How does a binder grip a surface that mixes greasy side chains with charged ones? Burying hydrocarbon is favorable, but any polar group buried along with it loses its water and needs a new partner. The site here, on a polymerase nucleotidyl transferase domain-containing protein from Hyphomicrobiales, poses that problem to a 94-residue helical minibinder. All structures and binding effects below are computed and would need confirming by experiment.

Target sequence: MRPSAALRARMGAVRAVIARYPVQNPRIFGSASRGDDLDGSDLDLLVDPMETTTLFDLAGLKLELEALLGVAVDIATPLALRSGIDRAIADDLRPL

Starting binder: MTKKEKEEAYKKMEEKLEKLKEELKTVKDKEDRERFIFAIKYLEDYIKGVKEIGSEKTIKEMSKIMEHFKKYNVNPIIRDIIDDIFKEAKKVIQ

Binder helices 2 and 3 face the site. Each mutant is built on and compared with the template, the best design so far. Substitutions are always in the binder, and target residues are labeled as such.

## Mutant 1

Tyr72Gly with Asn73Val is predicted to bind more tightly, and becomes the template. Tyr72, in helix 3, lies against target Ala80 and Leu81, whereas glycine only grazes Ala80 and Arg82. Loop position 73 makes no lasting contact either way. Binder Arg35 and Phe69 now reach target Leu79, so removing the ring may let the helices settle closer.

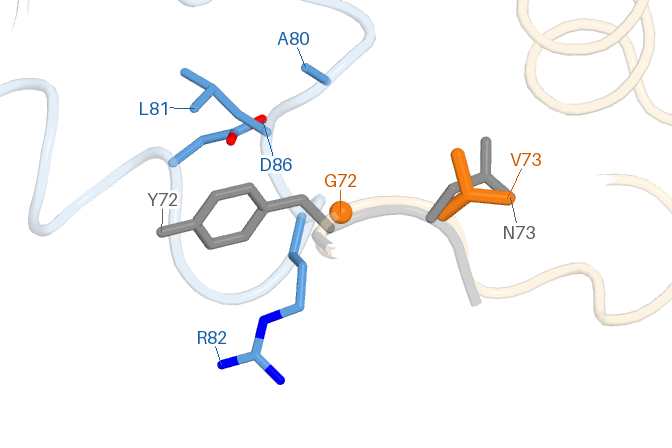
Tyr72Gly and Asn73Val near target Ala80, Leu81 and Arg82, with old side chains gray, new ones orange and target residues blue. Each close-up shows one of several predicted models, with close polar atoms joined by dashes; only those that persist from model to model count as bonds in the text.

## Mutant 2

When Asp45Glu, Tyr46Ala and Ile65Leu are modeled, the complex is greatly destabilized. No reliable binding arrangement emerges. In the template, Asp45 (helix 2) hydrogen-bonds to the backbone of target Leu55, Tyr46 brushes that leucine, and Ile65 (helix 3) covers target Leu55, Leu58, Ala59 and Lys62. Even conservative changes may upset such a close fit.

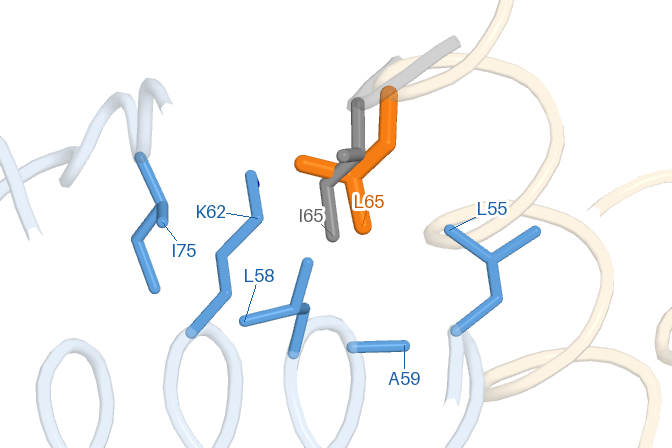
Ile65Leu among target Leu55, Leu58, Ala59 and Lys62.

## Mutant 3

The binding prediction for Glu31Asn with Glu34Trp is a large loss. Position 31 has no stable contact before or after. Glu34, in helix 2, rests on target Leu79, which tryptophan scarcely reaches. Binder Arg35 also loses its hydrogen bonds to the backbone of target Leu79 and Leu81, suggesting that the indole disturbs this edge.

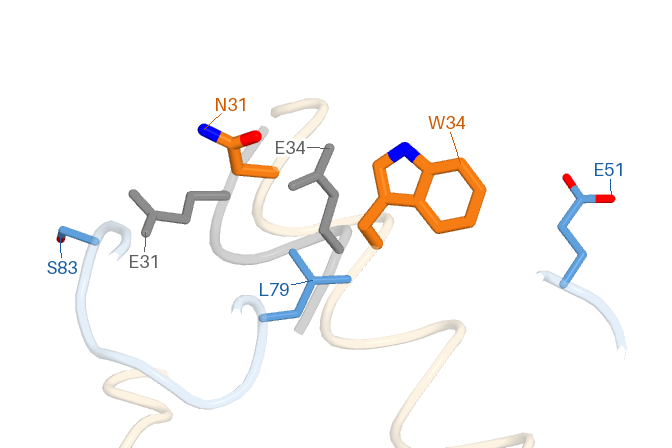
Glu34Trp and Glu31Asn with target Glu51, Leu79 and Ser83.

## Mutant 4

Lys41Glu with Tyr42His, both in helix 2, is expected to bind more loosely. Lys41 donates a hydrogen bond to the backbone of target Thr53, which a carboxylate cannot do. Tyr42 spans target Thr54, Leu55 and Leu58, while the smaller histidine keeps only Leu55. Either loss could be responsible.

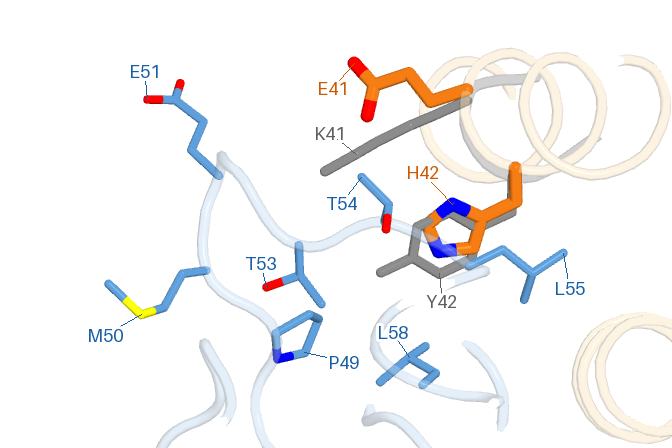
Tyr42His and Lys41Glu near target Thr53, Thr54, Leu55 and Leu58.

## Mutant 5

Modeling Met62Leu with Ile93Val destabilizes the complex. Loop position 93 stays off the interface, and leucine touches target Leu55 and Phe56 just as methionine does from helix 3. Nearby, binder Lys57 and Glu61 lose packing against target Leu63 and Lys62, respectively, though new contacts form elsewhere. These shifts offer no clear explanation.

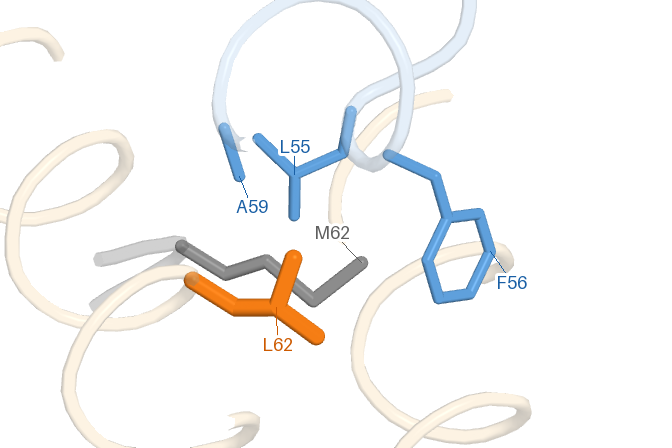
Met62Leu beside target Leu55, Phe56 and Ala59.

## Mutant 6

For Met62Phe with Ile65Val, the computed result is a large loss of binding. Phenylalanine adds target Ala59 to methionine's partners, but the shorter valine gives up Ala59 and Lys62. Binder Asp45 also leaves target Phe56. Trading bulk between neighbors apparently does not preserve the fit.

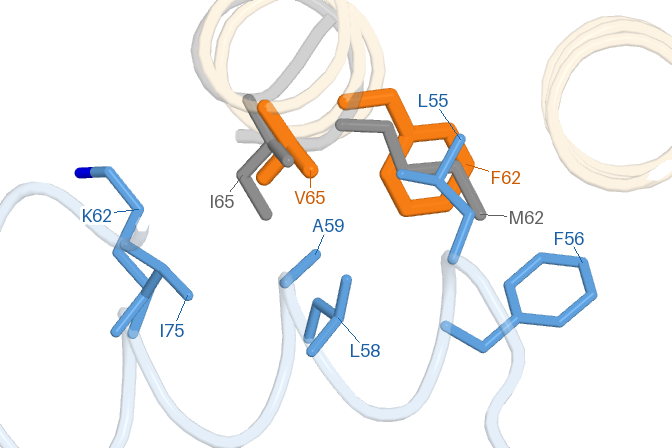
Ile65Val and Met62Phe against target Leu55, Phe56, Leu58, Ala59 and Lys62.

## Mutant 7

Met66Phe with Phe69Arg, both in helix 3, is predicted to bind far more loosely. The model cannot place the binder with confidence. In the template, Met66 touches target Leu55, and Phe69 covers target Leu79 and Ala80. Arginine would bring charge onto hydrocarbon, and the rigid ring at 66 may crowd Leu55.

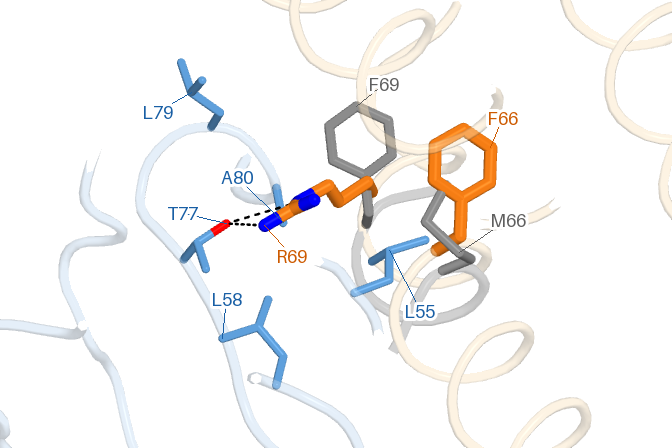
Phe69Arg and Met66Phe near target Leu55, Leu79 and Ala80.

## Mutant 8

When Tyr42Met, Asp45Gln and Lys64Glu are modeled, the complex is much less stable. Methionine loses target Thr54 and Leu58. Glutamine keeps the backbone hydrogen bond to target Leu55 but loses Phe56. In helix 3, Glu64 turns a repulsion with target Lys62 into a salt bridge, yet approaches the like charge of target Glu66. The lost packing probably outweighs the new ion pair.

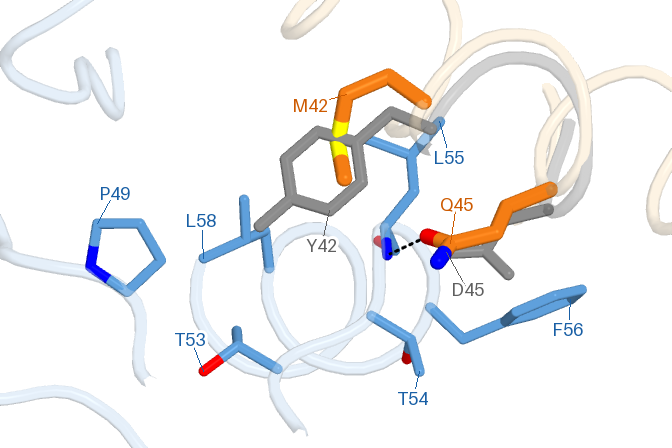
Asp45Gln and Tyr42Met near target Thr54, Leu55, Phe56 and Leu58.

## Mutant 9

The binding prediction for Tyr46Gln, Glu61Lys and Phe69Tyr is a large loss. No dependable complex is found, so we reason from the template. Lysine would break Glu61's salt bridge with target Lys62, tyrosine would add a hydroxyl near target Leu79 and Ala80, and glutamine would replace a ring that skims target Leu55.

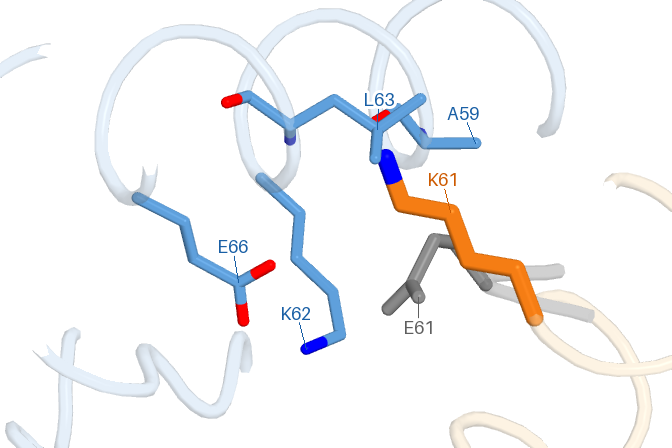
Glu61Lys, laid onto the earlier design's pose, near target Lys62 and Glu66.

## Mutant 10

Arg35Asp, Phe38Val and Phe69Ile together are expected to bind more tightly, giving a new template. In helix 2, Asp35 trades arginine's backbone hydrogen bonds for a salt bridge with target Arg82, still touching Leu79. Val38 keeps target Leu79 but releases Thr77, and Ile69 keeps Leu79 and Ala80. Smaller side chains may allow a closer approach: binder His68 now meets target Asp74, Val73 meets target Leu79, and Gly72 forms a backbone hydrogen bond with target Ser83.

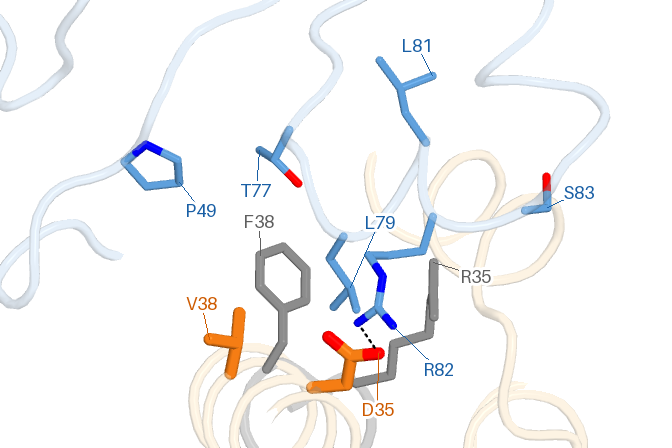
Arg35Asp and Phe38Val near target Thr77, Leu79 and Arg82.

## Mutant 11

Modeling Gly49Ala, Met62Ile and Lys64Tyr strongly destabilizes the complex. Ala49, in helix 2, contacts target Phe56 more fully than glycine, and Tyr64 gains a hydrogen bond to target Asp74. However, Ile62 loses target Phe56, and binder His68 loses target Asp74. Branched isoleucine may fit poorly where flexible methionine lay.

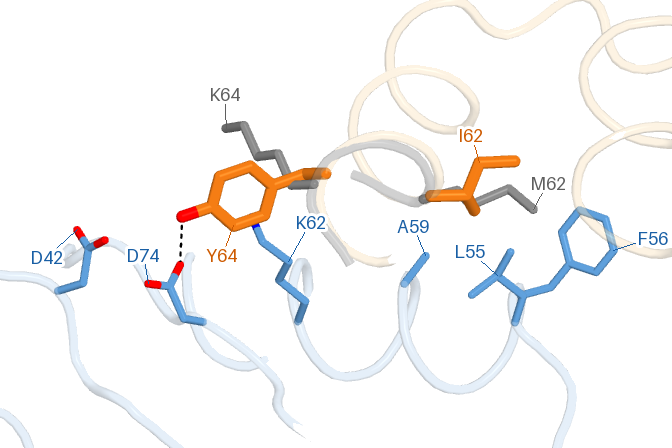
Lys64Tyr and Met62Ile with target Leu55, Phe56, Lys62 and Asp74.

## Mutant 12

For Asp35Asn with Lys41Arg, the computed result is a large loss of binding. Arginine preserves lysine's hydrogen bonds to the backbone of target Glu51 and Thr53. Neutral asparagine forfeits the salt bridge to target Arg82, and the contacts recently gained by binder His68, Gly72 and Val73 disappear. The missing charge is the likelier cause.

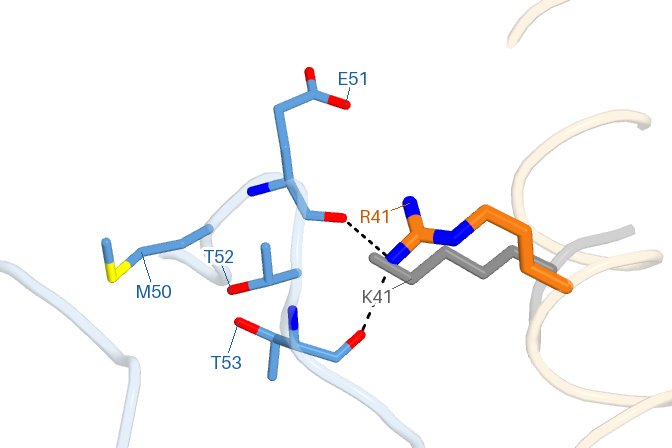
Lys41Arg beside target Glu51, Thr52 and Thr53.

## Mutant 13

Glu61Ala with Val74Pro is predicted to bind more tightly, and is carried forward as the template. Alanine surrenders the salt bridge with target Lys62 but escapes repulsion from target Glu66, and nestles against target Ala59, Lys62 and Leu63. Binder Ile65 shifts from target Lys62 to Ile75. Pro74 keeps valine's contact with target Arg82, drops Ser83, and may stiffen its loop.

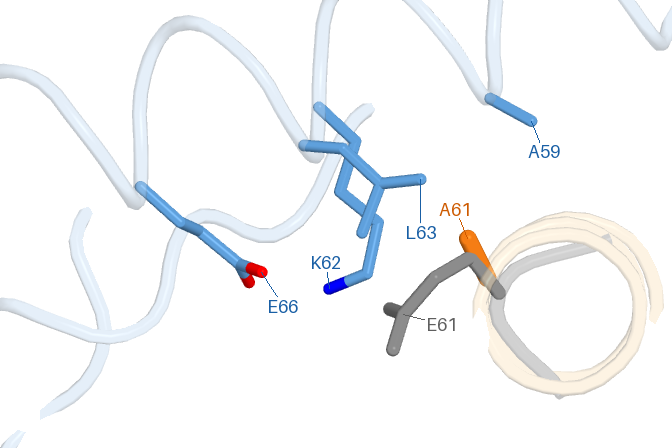
Glu61Ala among target Ala59, Lys62, Leu63 and Glu66.

## Mutant 14

When Met13Ala and Lys48His are modeled, the complex is essentially unaffected, so the template stays. Position 13, in helix 1, is off the interface. In helix 2, histidine lies against target Phe56 as lysine does, suggesting that either can cover the ring.

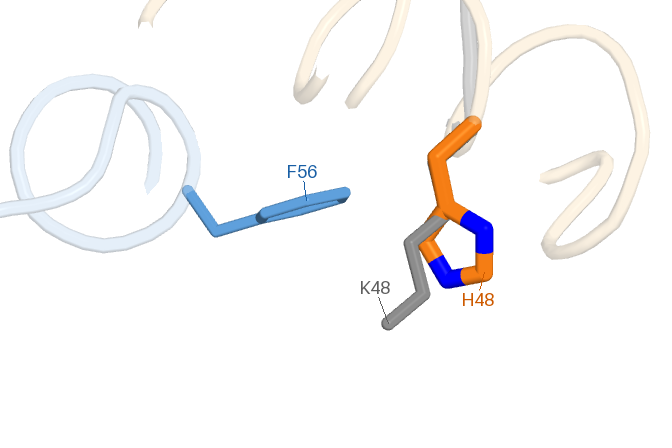
Lys48His beside target Phe56.

## Mutant 15

The binding prediction for Asp45Tyr with Ala61Trp is a large loss. The binder finds no convincing position. Asp45 fits against target Thr54, Leu55 and Phe56, and Ala61 against target Ala59, Lys62 and Leu63. Large rings probably overfill these spaces, and tyrosine also removes the carboxylate that bonds to the target backbone.

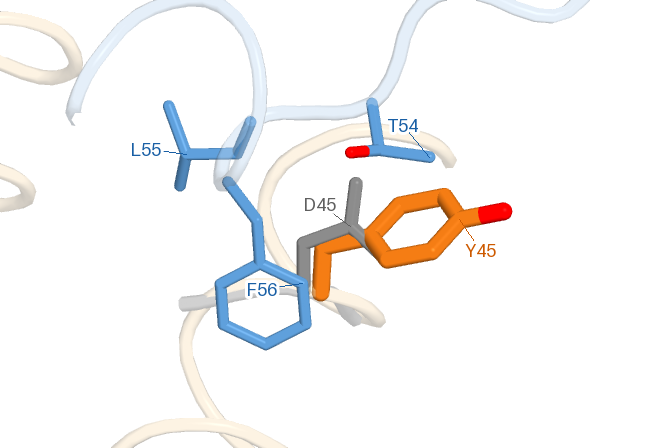
Asp45Tyr near target Thr54, Leu55 and Phe56.

## Mutant 16

Asp35Pro, Asp45Leu and His68Trp together are expected to bind far more loosely. Tryptophan extends beyond target Asp74 to Phe29, Ala76, Ala80 and Ile89. But proline abandons target Leu79 and Arg82, and Leu45 keeps its packing while losing the hydrogen bond to target Leu55. Added surface seems not to repay the lost polar anchors.

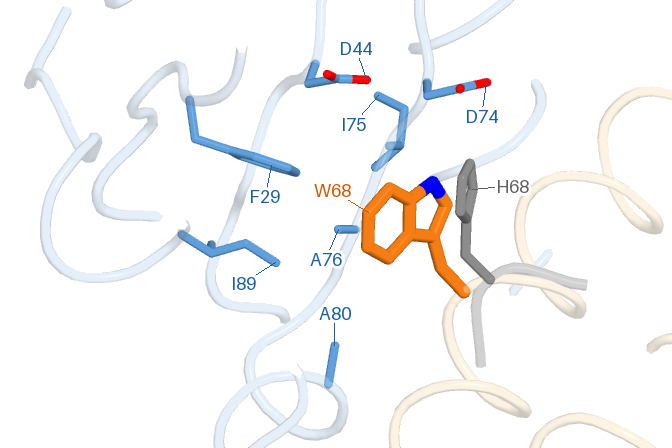
His68Trp among target Phe29, Asp74, Ala76, Ala80 and Ile89.

## Mutant 17

Modeling Asp35Glu with Lys48Ala destabilizes the complex. The longer glutamate retains the salt bridge to target Arg82 but no longer nestles against it or Leu79, and alanine hardly reaches target Phe56. Binder Gly72 also loses its bond to target Ser83. Reach may matter alongside charge at position 35.

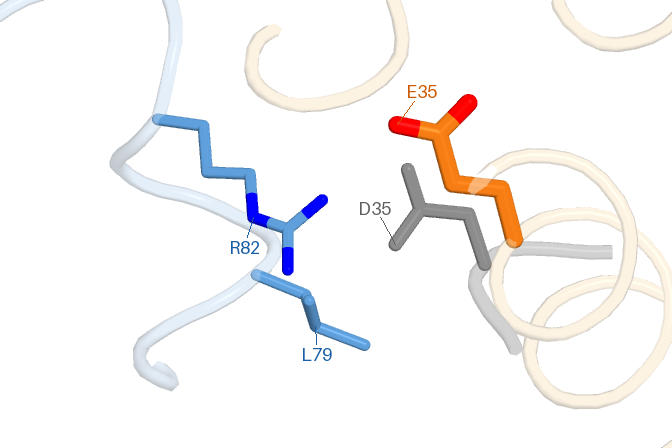
Asp35Glu with target Leu79 and Arg82.

## Mutant 18

For Val38Phe with Ala61Gln, the computed result is a loss of binding. The restored phenylalanine only skims target Pro49 and Leu79, where valine sat against Leu79. Glutamine keeps alanine's partners and adds a hydrogen bond to target Lys62, but binder Ile65 loses target Ile75. Extra bulk may hold the helices away.

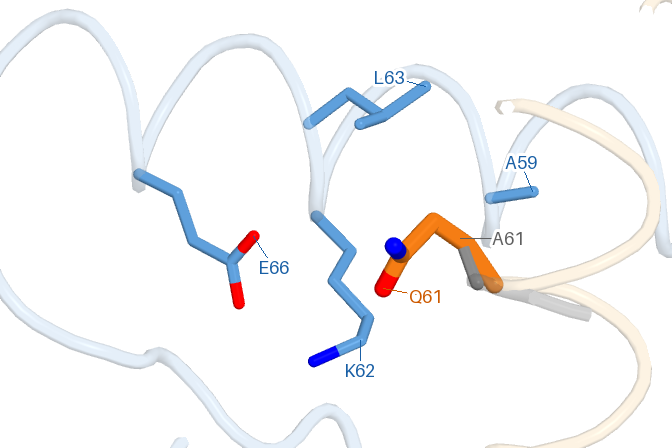
Ala61Gln near target Ala59, Lys62, Leu63 and Glu66.

## What this target wants

The best design is mutant 13, predicted to bind far better than the start, with a confidently modeled interface. It carries Arg35Asp, Phe38Val, Glu61Ala, Phe69Ile, Tyr72Gly, Asn73Val and Val74Pro.

Final binder: MTKKEKEEAYKKMEEKLEKLKEELKTVKDKEDREDFIVAIKYLEDYIKGVKEIGSEKTIKAMSKIMEHIKKGVPNPIIRDIIDDIFKEAKKVIQ

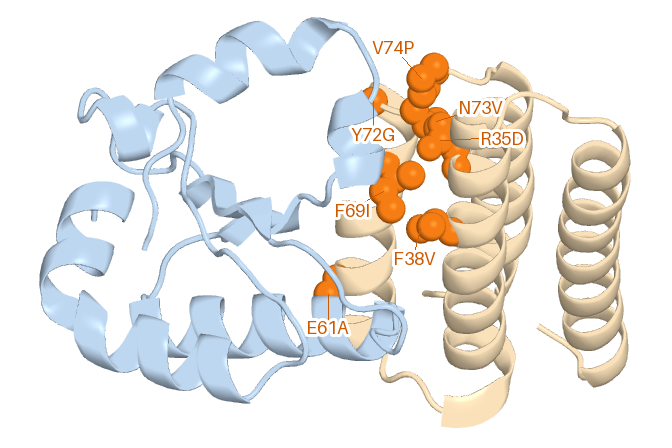
The final complex, with the target pale blue, the binder pale orange and side chains that differ from the start as orange spheres.

Every mutant combines substitutions, so preferences at single positions are inferences. The predictions favor a hydrophobic center, with binder Tyr42, Met62, Ile65 and Met66 around target Leu55 and its neighbors, and lysine or histidine at binder position 48 covering target Phe56. They favor precise polar anchors beside it: binder Asp45 and Lys41 on the target backbone, and Asp35 against target Arg82. Elsewhere they favor compact binder residues, with Val38, Ile69 and Val73 on target Leu79, Gly72 beside target Ser83, and Ala61 against target Ala59, Lys62 and Leu63.

They argue against replacing binder Asp45, Met62 or Ile65, even conservatively, against removing the charge at 35, and against bulk at 38 or 61 and polar groups at 69. In these models, a new salt bridge or hydrogen bond seldom pays when the surrounding fit is lost.